# Side-chain changes in an antibody Fv designed against a YbjN domain-containing protein

The starting design is an antibody Fv that sits across the strands and adjoining loops of a YbjN domain-containing protein from Pasteurellaceae.

Target: MNNWFDDEDNTEFVEVKKSYSDQELITLLRNEGYSPVKLLKKGGIVFQAEGTNYLIINQQDTLQIVVTFNDADHIDYEQLNEWNSEYRFTRAYINKDIGLVHLDNDLDLRAGVSEQQIIRFIAKFRMMLHAFKEKLG

Starting design: VH: QVQLQESGPGLVKPSQTLSLTCTVSGGSGGIDDYSWSWIRQPPGKGLEWIGVIFPGGDTEYSPSLKSRVSISWDTSKNQFSLKLSSVTPADTAVYYCARIEVERFTSRFAYWGQGTMVTVSS VL: QSALTQPPSVSGTPGQSVTISCAGANNGNLYMSLVSWYQQLPGTAPKLMIYKASTRPSGIPDRFSGSKSGNTASLTISGLQAEDEADYYCASIANNLQWVFGTGTKLTVL

Here is the predicted structure of the unmutated complex.
Amino acid sequence: MNNWFDDEDNTEFVEVKKSYSDQELITLLRNEGYSPVKLLKKGGIVFQAEGTNYLIINQQDTLQIVVTFNDADHIDYEQLNEWNSEYRFTRAYINKDIGLVHLDNDLDLRAGVSEQQIIRFIAKFRMMLHAFKEKLG
Amino acid sequence: QVQLQESGPGLVKPSQTLSLTCTVSGGSGGIDDYSWSWIRQPPGKGLEWIGVIFPGGDTEYSPSLKSRVSISWDTSKNQFSLKLSSVTPADTAVYYCARIEVERFTSRFAYWGQGTMVTVSS
Amino acid sequence: QSALTQPPSVSGTPGQSVTISCAGANNGNLYMSLVSWYQQLPGTAPKLMIYKASTRPSGIPDRFSGSKSGNTASLTISGLQAEDEADYYCASIANNLQWVFGTGTKLTVL
Repeated sequence: MNNWFDDEDNTEFVEVKKSYSDQELITLLRNEGYSPVKLLKKGGIVFQAEGTNYLIINQQDTLQIVVTFNDADHIDYEQLNEWNSEYRFTRAYINKDIGLVHLDNDLDLRAGVSEQQIIRFIAKFRMMLHAFKEKLG
Repeated sequence: QVQLQESGPGLVKPSQTLSLTCTVSGGSGGIDDYSWSWIRQPPGKGLEWIGVIFPGGDTEYSPSLKSRVSISWDTSKNQFSLKLSSVTPADTAVYYCARIEVERFTSRFAYWGQGTMVTVSS
Repeated sequence: QSALTQPPSVSGTPGQSVTISCAGANNGNLYMSLVSWYQQLPGTAPKLMIYKASTRPSGIPDRFSGSKSGNTASLTISGLQAEDEADYYCASIANNLQWVFGTGTKLTVL
């Protein structure tokens, strides 16, 4: 009969949004199984995974995920530059304000991004963090 | 110039619940835009962090007090409160409220109340 | 049971420099680059002197300075004055978002 209603049409419509509220992000993270998840300030969400604190910075139309290292005094600018030249999907740098190594990534929401895309953004960042720790730890 | 003032009973009997309120005046924004903390200091001893309430209402507490403590707020009154249950004389202290300034993971107790003495005694 | 250990007391004479240490546990659980320092004059609430290990808020004299080396933060008071006699506390945040105060140091100005 109407094969344009076949199993491919059973794929759910994926809602995309051009912004997510802090509460929506907290709920999303908790539903994905992250715990604890805290709002530190408007636009600043922290969650913990495998003993690491991840900061989500929500600026309405963009998200940033950041890890700050408190035990990386041995890593210098040359090593960070090598990481950035060899690996995609992250930035690694020393934050000049506090002198600590940071690993971060950004997600632009302005074209519309689904919750699943946010989950994948976070999961990829966590994989890159593990590679960073293995390479430069 | 935000100002904080603790209030509550100065004397509490053992096994009761200690209840304190911090009233916030001045400054900008609502109470739910900031993180707020309770800190105590037994006579002649050091400062002990009790806990925090974050924007959005989540809390975190000192492990040693977590089973007996709760922090809450009332945004309509610009107040946040401490309840500490099952008190003993060891809970005798000056209790301070404070605002935490948080930027990423940097934090500081920038504004403090005057402190209020609470004695736990029969 | 503080994870931040300070000497119980230090002393100095006017004009000298004194240093107060704040040692974190050697387990990486505390952000020692984010230590803040508080002065508590007798009978008063603590006052913020230093944050982010070395940043001085507006209004704090430049003879107060902070530093960090490894798991130890330090507060240095140069040009010691009689009004500097007080209790001093360090504080930091742990990985689980719990704040910790140091054990406290009484500074005596001789």

Numbering is sequential along each chain; H: and L: mark the antibody's heavy and light chains, and unprefixed residues are the target's. H:Phe54, H:Pro55, H:Val102 and L:Leu97 gather around Leu40, while H:Arg104 and H:Phe105 rest on Leu55. H:Asp58 and H:Glu60 form salt bridges with Arg30 and Lys38, and CDR-L1 reaches Asn70, Ile98 and Leu100.

Nothing here is measured: structures are predicted, and outcomes are judged by a computed interface score. Each variant is made from, and compared with, the best design so far, called the baseline.

## 1. H:D58N and H:R104P

These changes replace H:Asp58, which pairs with Arg30, and H:Arg104, which lies against Leu55 and hydrogen-bonds to Gln64. The variant is far inferior by the score and is discarded. No reliable pose emerges; either the lost charge pair or proline's constraint on CDR-H3 could be responsible.

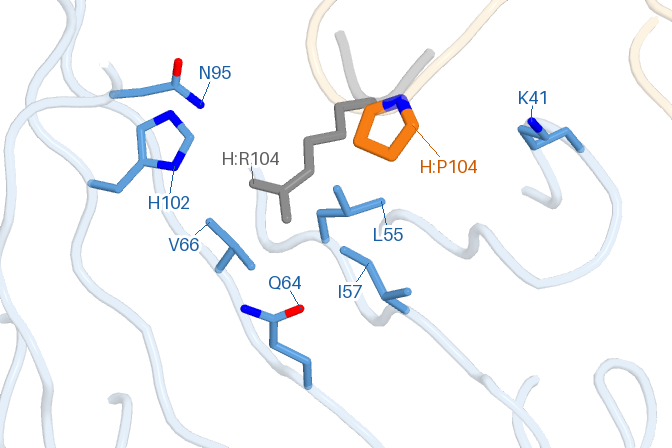
H:R104P near Leu55 and Gln64, with the old side chain gray, the new one orange and target residues blue. Throughout, dashed lines are the polar contacts of just the one model drawn; the text follows the consensus of the predictions, so the two can differ.

## 2. H:F54M and L:Y31R

In the baseline, H:Phe54 touches Lys38 and Leu40, and L:Tyr31 touches Asn70. Changing both is predicted to weaken binding greatly, so the baseline stands. The complex is too uncertain to show contacts, though trading two rigid rings for flexible chains may loosen the packing.

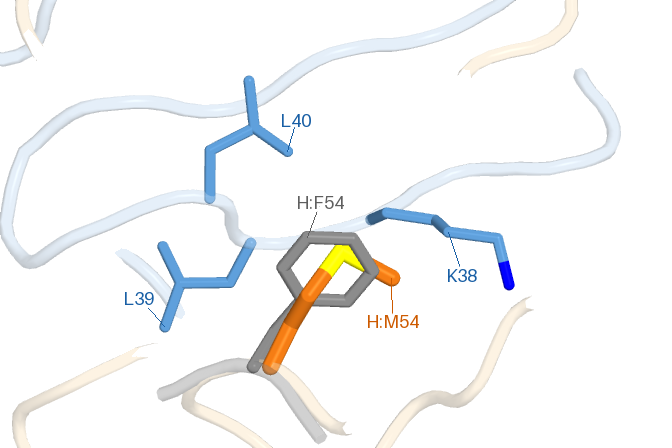
H:F54M beside Lys38, Leu39 and Leu40.

## 3. H:R104K and L:L97S

Lysine replaces the arginine at Leu55 and Gln64, and serine replaces the leucine covering Lys38, Leu40 and Val46. The pair is predicted to be strongly deleterious and is dropped. The antibody cannot be placed with confidence. Small, polar serine would plausibly cover the hydrophobic patch poorly, but the lysine may also contribute.

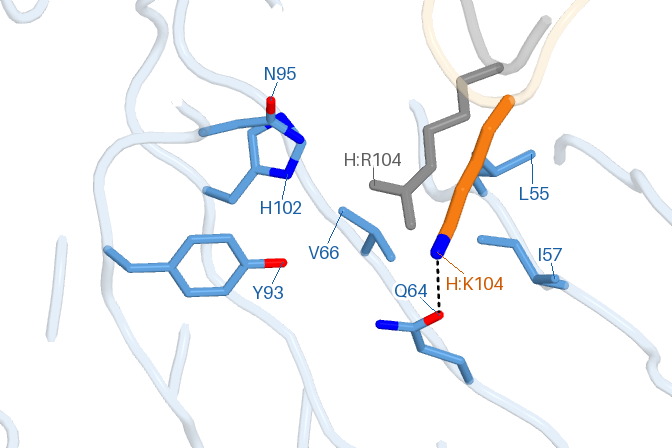
H:R104K with Leu55, Gln64 and His102.

## 4. H:P55R and L:S33D

Charged residues replace H:Pro55, which lies along Leu39, Leu40 and Lys41, and L:Ser33, which meets Leu100. By the score the variant is much inferior, and it is set aside. Without a dependable pose, one can only infer that arginine near Lys41, or aspartate against nonpolar Leu100, fits badly.

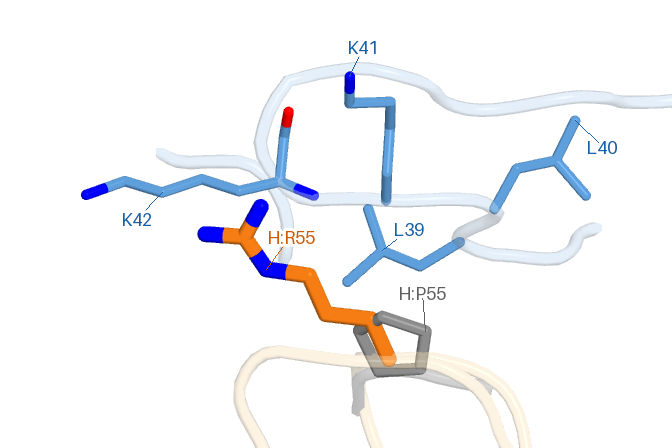
H:P55R, laid onto the baseline pose, near Leu39, Leu40 and Lys41.

## 5. L:L34I and L:L97F

L:Leu34 contacts Ile98, while L:Leu97 contacts Lys38, Leu40 and Val46. Together the changes are predicted to be beneficial, and both enter the baseline. L:Ile34 now meets Leu100, and L:Phe97 spans Pro36, Lys38, Val46 and Asn53. H:Glu60 gains packing against Lys38, although L:Lys52 loses its salt bridge to Asp97. The broad ring may cover the strands better, but neither change is isolated.

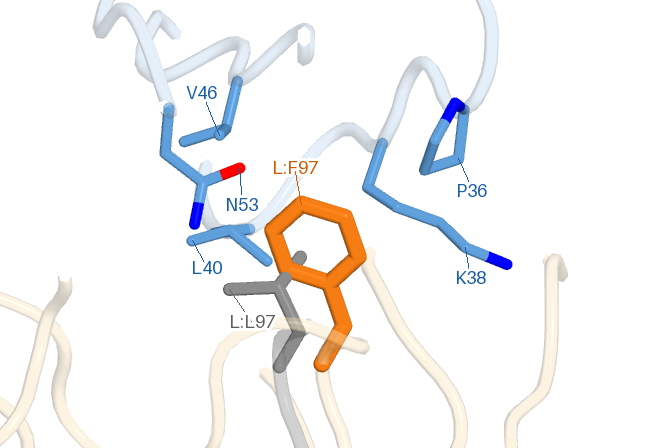
L:L97F among Pro36, Lys38, Val46 and Asn53.

## 6. L:Y31L

Leucine replaces L:Tyr31, which now only grazes Asn53 and Asn70. The change is predicted to be roughly neutral and is not kept. Leucine finds no lasting partner, while L:Asn29 gains contact with Thr52. The ring apparently contributes little in this baseline.

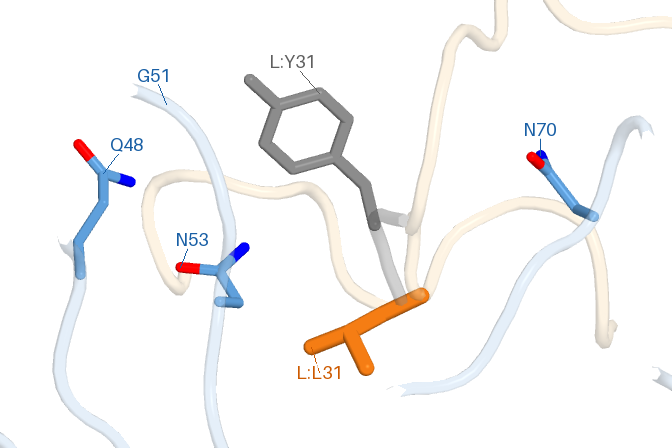
L:Y31L near Asn53 and Asn70.

## 7. H:F54W

This change enlarges the ring of H:Phe54, which rests on Leu40. It is predicted to weaken binding, and phenylalanine stays. Tryptophan still touches Leu40, and contacts with Ile98 and His102 appear elsewhere, but H:Glu60, H:Val102 and H:Arg104 lose their packing against Lys38, Leu40 and Leu55, respectively. The extra bulk probably shifts the interface.

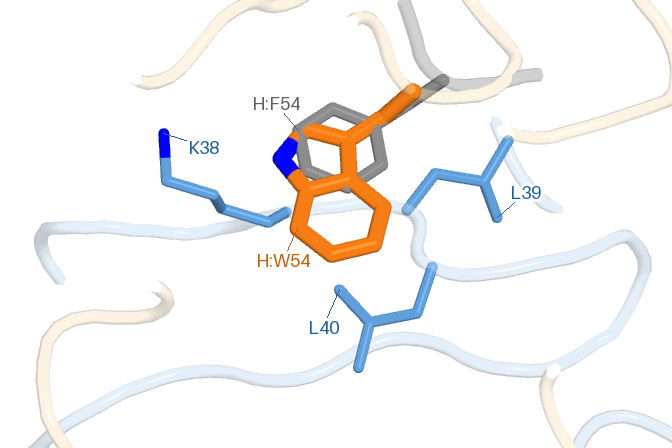
H:F54W beside Lys38 and Leu40.

## 8. H:S35H and L:L30F

H:Ser35 hydrogen-bonds to the Leu40 backbone, and L:Leu30 brushes Asn53 and Asn70. Replacing both gives a variant far inferior by the score, which is rejected. Histidine keeps the bond and adds packing against Leu40; phenylalanine meets Asn53 and bonds through its backbone to Asn70. H:Phe105 leaves Leu55 for Ile98 and His102, a possible cost, but the contacts do not explain so large a decline.

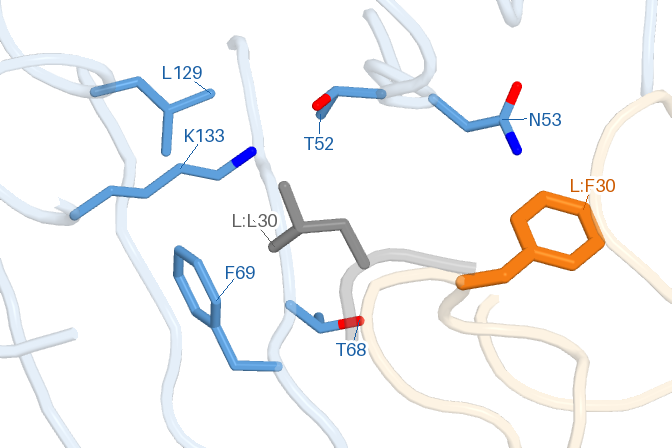
L:L30F near Thr52, Asn53 and Thr68.

## 9. H:D33N

An amide replaces the carboxylate of H:Asp33, which has no stable target contact. The change is predicted to be deleterious, so aspartate remains. Asparagine also lacks a partner, and H:Phe105 again leaves Leu55. Lost attraction to nearby Lys42 is a possible cause.

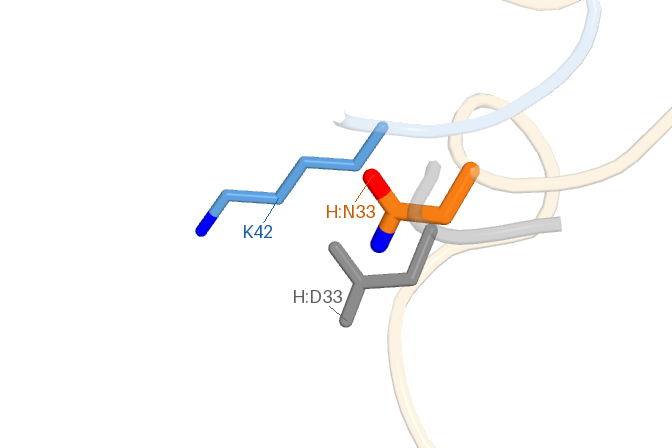
H:D33N with Lys42.

## 10. L:N29L and L:F97L

L:Asn29 lightly touches Thr68 and Asn70, while L:Phe97 covers Pro36, Lys38, Val46 and Asn53. With leucine at both sites, the variant is inferior by the score and is not retained. L:Leu29 makes no persistent contact, L:Leu97 reaches only Lys38 and Val46, and H:Glu60 loses its packing against Lys38. This supports a role for the ring, although L:N29L confounds the comparison.

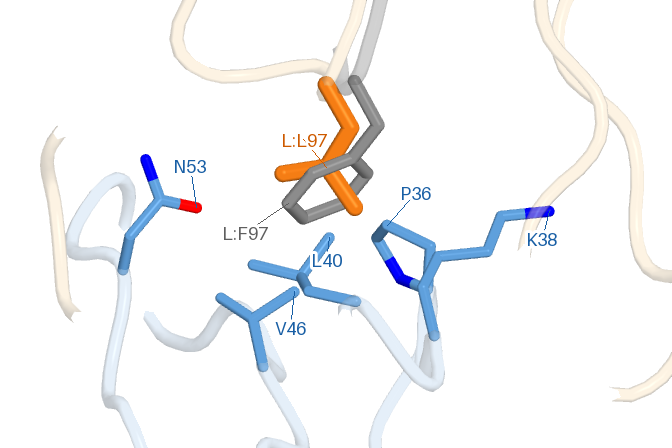
L:F97L among Pro36, Lys38, Val46 and Asn53.

## 11. H:R104E

This change reverses the charge of H:Arg104, which lies against Leu55 and Ile57 and hydrogen-bonds to Gln64. It is predicted to strengthen binding and joins the baseline. Glutamate retains the Leu55 contact and hydrogen-bonds to His102 instead. Its methylene groups probably preserve packing while its carboxylate finds a better-suited polar partner.

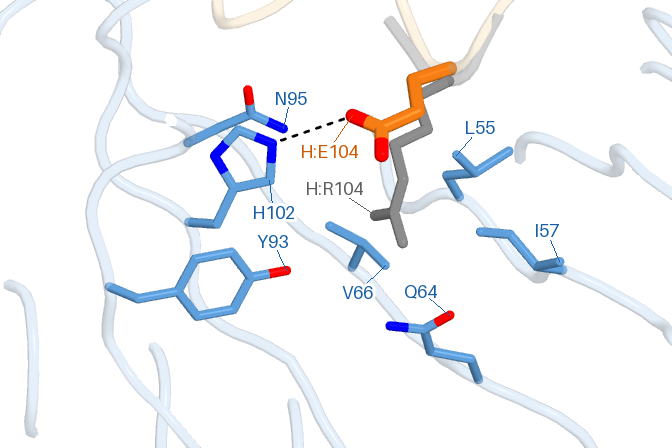
H:R104E with Leu55, Ile57, Gln64 and His102.

## 12. H:D58Y

Tyrosine replaces H:Asp58, which now forms salt bridges with both Arg30 and Lys38. The predicted effect is strongly deleterious, and the baseline holds. Tyrosine leans on Arg30 and hydrogen-bonds to it, but a neutral ring seemingly cannot substitute for an acid between two basic residues.

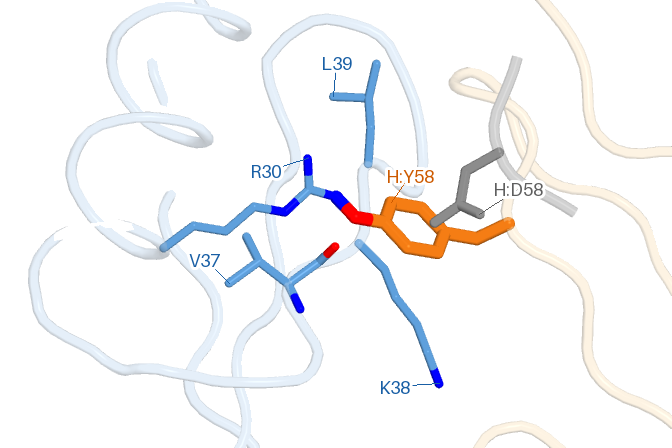
H:D58Y near Arg30 and Lys38.

## 13. L:N27Y

L:Asn27, which makes no consistent target contact, becomes tyrosine. The variant is inferior by the score and is dropped. Tyrosine likewise finds no partner, while H:Phe105 gains contact with Val66. These contacts leave the decline unexplained.

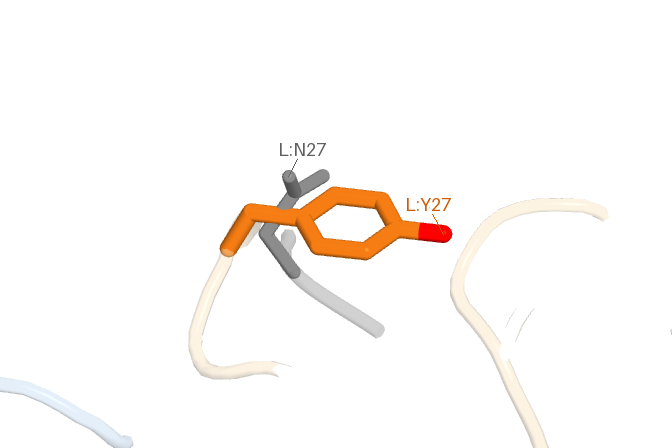
L:N27Y, with no target residue close enough to draw.

## 14. H:D58N and L:N95D

H:Asp58 pairs with Arg30 and Lys38; L:Asn95 hydrogen-bonds through its backbone to Gln48 and Asn53, and through its side chain to Asn53. The changes are predicted to weaken binding greatly, and neither is kept. H:Asn58 only skims Arg30 and Val37, and L:Asp95 scarcely reaches Gln48 and Asn53, though L:Ser33 gains a hydrogen bond to Asn70. Lost salt bridges, lost hydrogen bonds or both could account for the result.

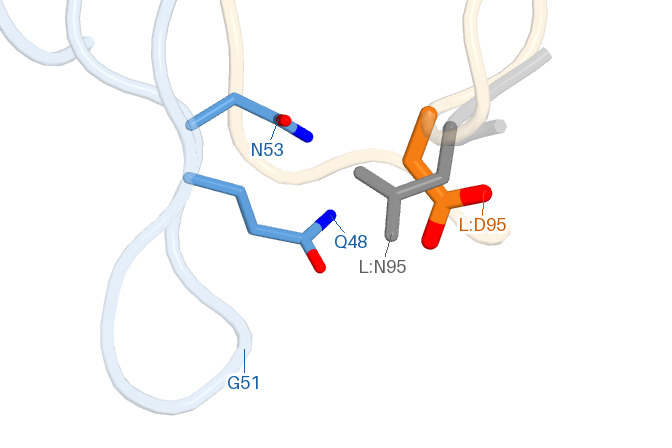
L:N95D near Gln48, Gly51 and Asn53.

## What the target wants from a binder

The best design is variant 11, which carries L:L34I, L:L97F and H:R104E and is far superior to the start by the score.

Final design: VH: QVQLQESGPGLVKPSQTLSLTCTVSGGSGGIDDYSWSWIRQPPGKGLEWIGVIFPGGDTEYSPSLKSRVSISWDTSKNQFSLKLSSVTPADTAVYYCARIEVEEFTSRFAYWGQGTMVTVSS VL: QSALTQPPSVSGTPGQSVTISCAGANNGNLYMSIVSWYQQLPGTAPKLMIYKASTRPSGIPDRFSGSKSGNTASLTISGLQAEDEADYYCASIANNFQWVFGTGTKLTVL

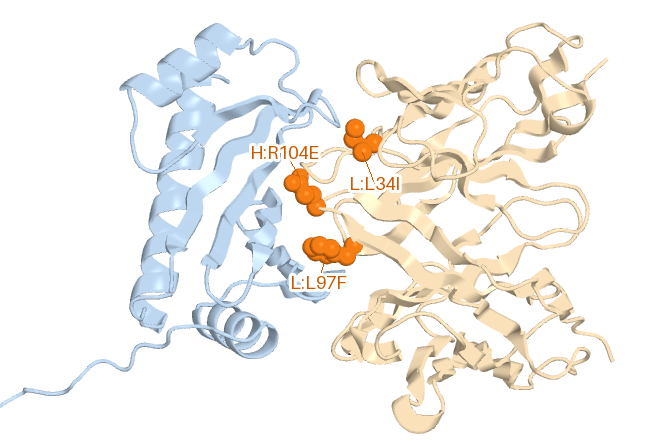
The final complex, with the target pale blue, the antibody pale orange and side chains that differ from the start as orange spheres.

The predictions favor acids facing the target's basic residues. In the confidently modelled final interface, H:Asp58 pairs with Arg30 and Lys38, H:Glu60 with Lys38, and H:Asp33 with Lys42.

They also favor fitted hydrophobic cover over the strands: H:Phe54, H:Pro55 and H:Val102 around Leu40, H:Phe105 on Leu55, and, as a jointly introduced pair, L:Phe97 over Pro36 and Val46 with L:Ile34 on Leu100. Hydrogen bonds complete the site, notably from H:Ser35 to the Leu40 backbone, H:Glu104 to His102, and L:Asn95 to Gln48 and Asn53.

The predictions argue against neutralizing H:Asp58 or H:Asp33, enlarging H:Phe54 to tryptophan, or replacing L:Asn27 with tyrosine. More tentatively, since the evidence comes from paired changes, they disfavor extra bulk at H:Ser35 and L:Leu30, charge at H:Pro55, L:Ser33 and L:Asn95, and a small polar residue in place of L:Phe97.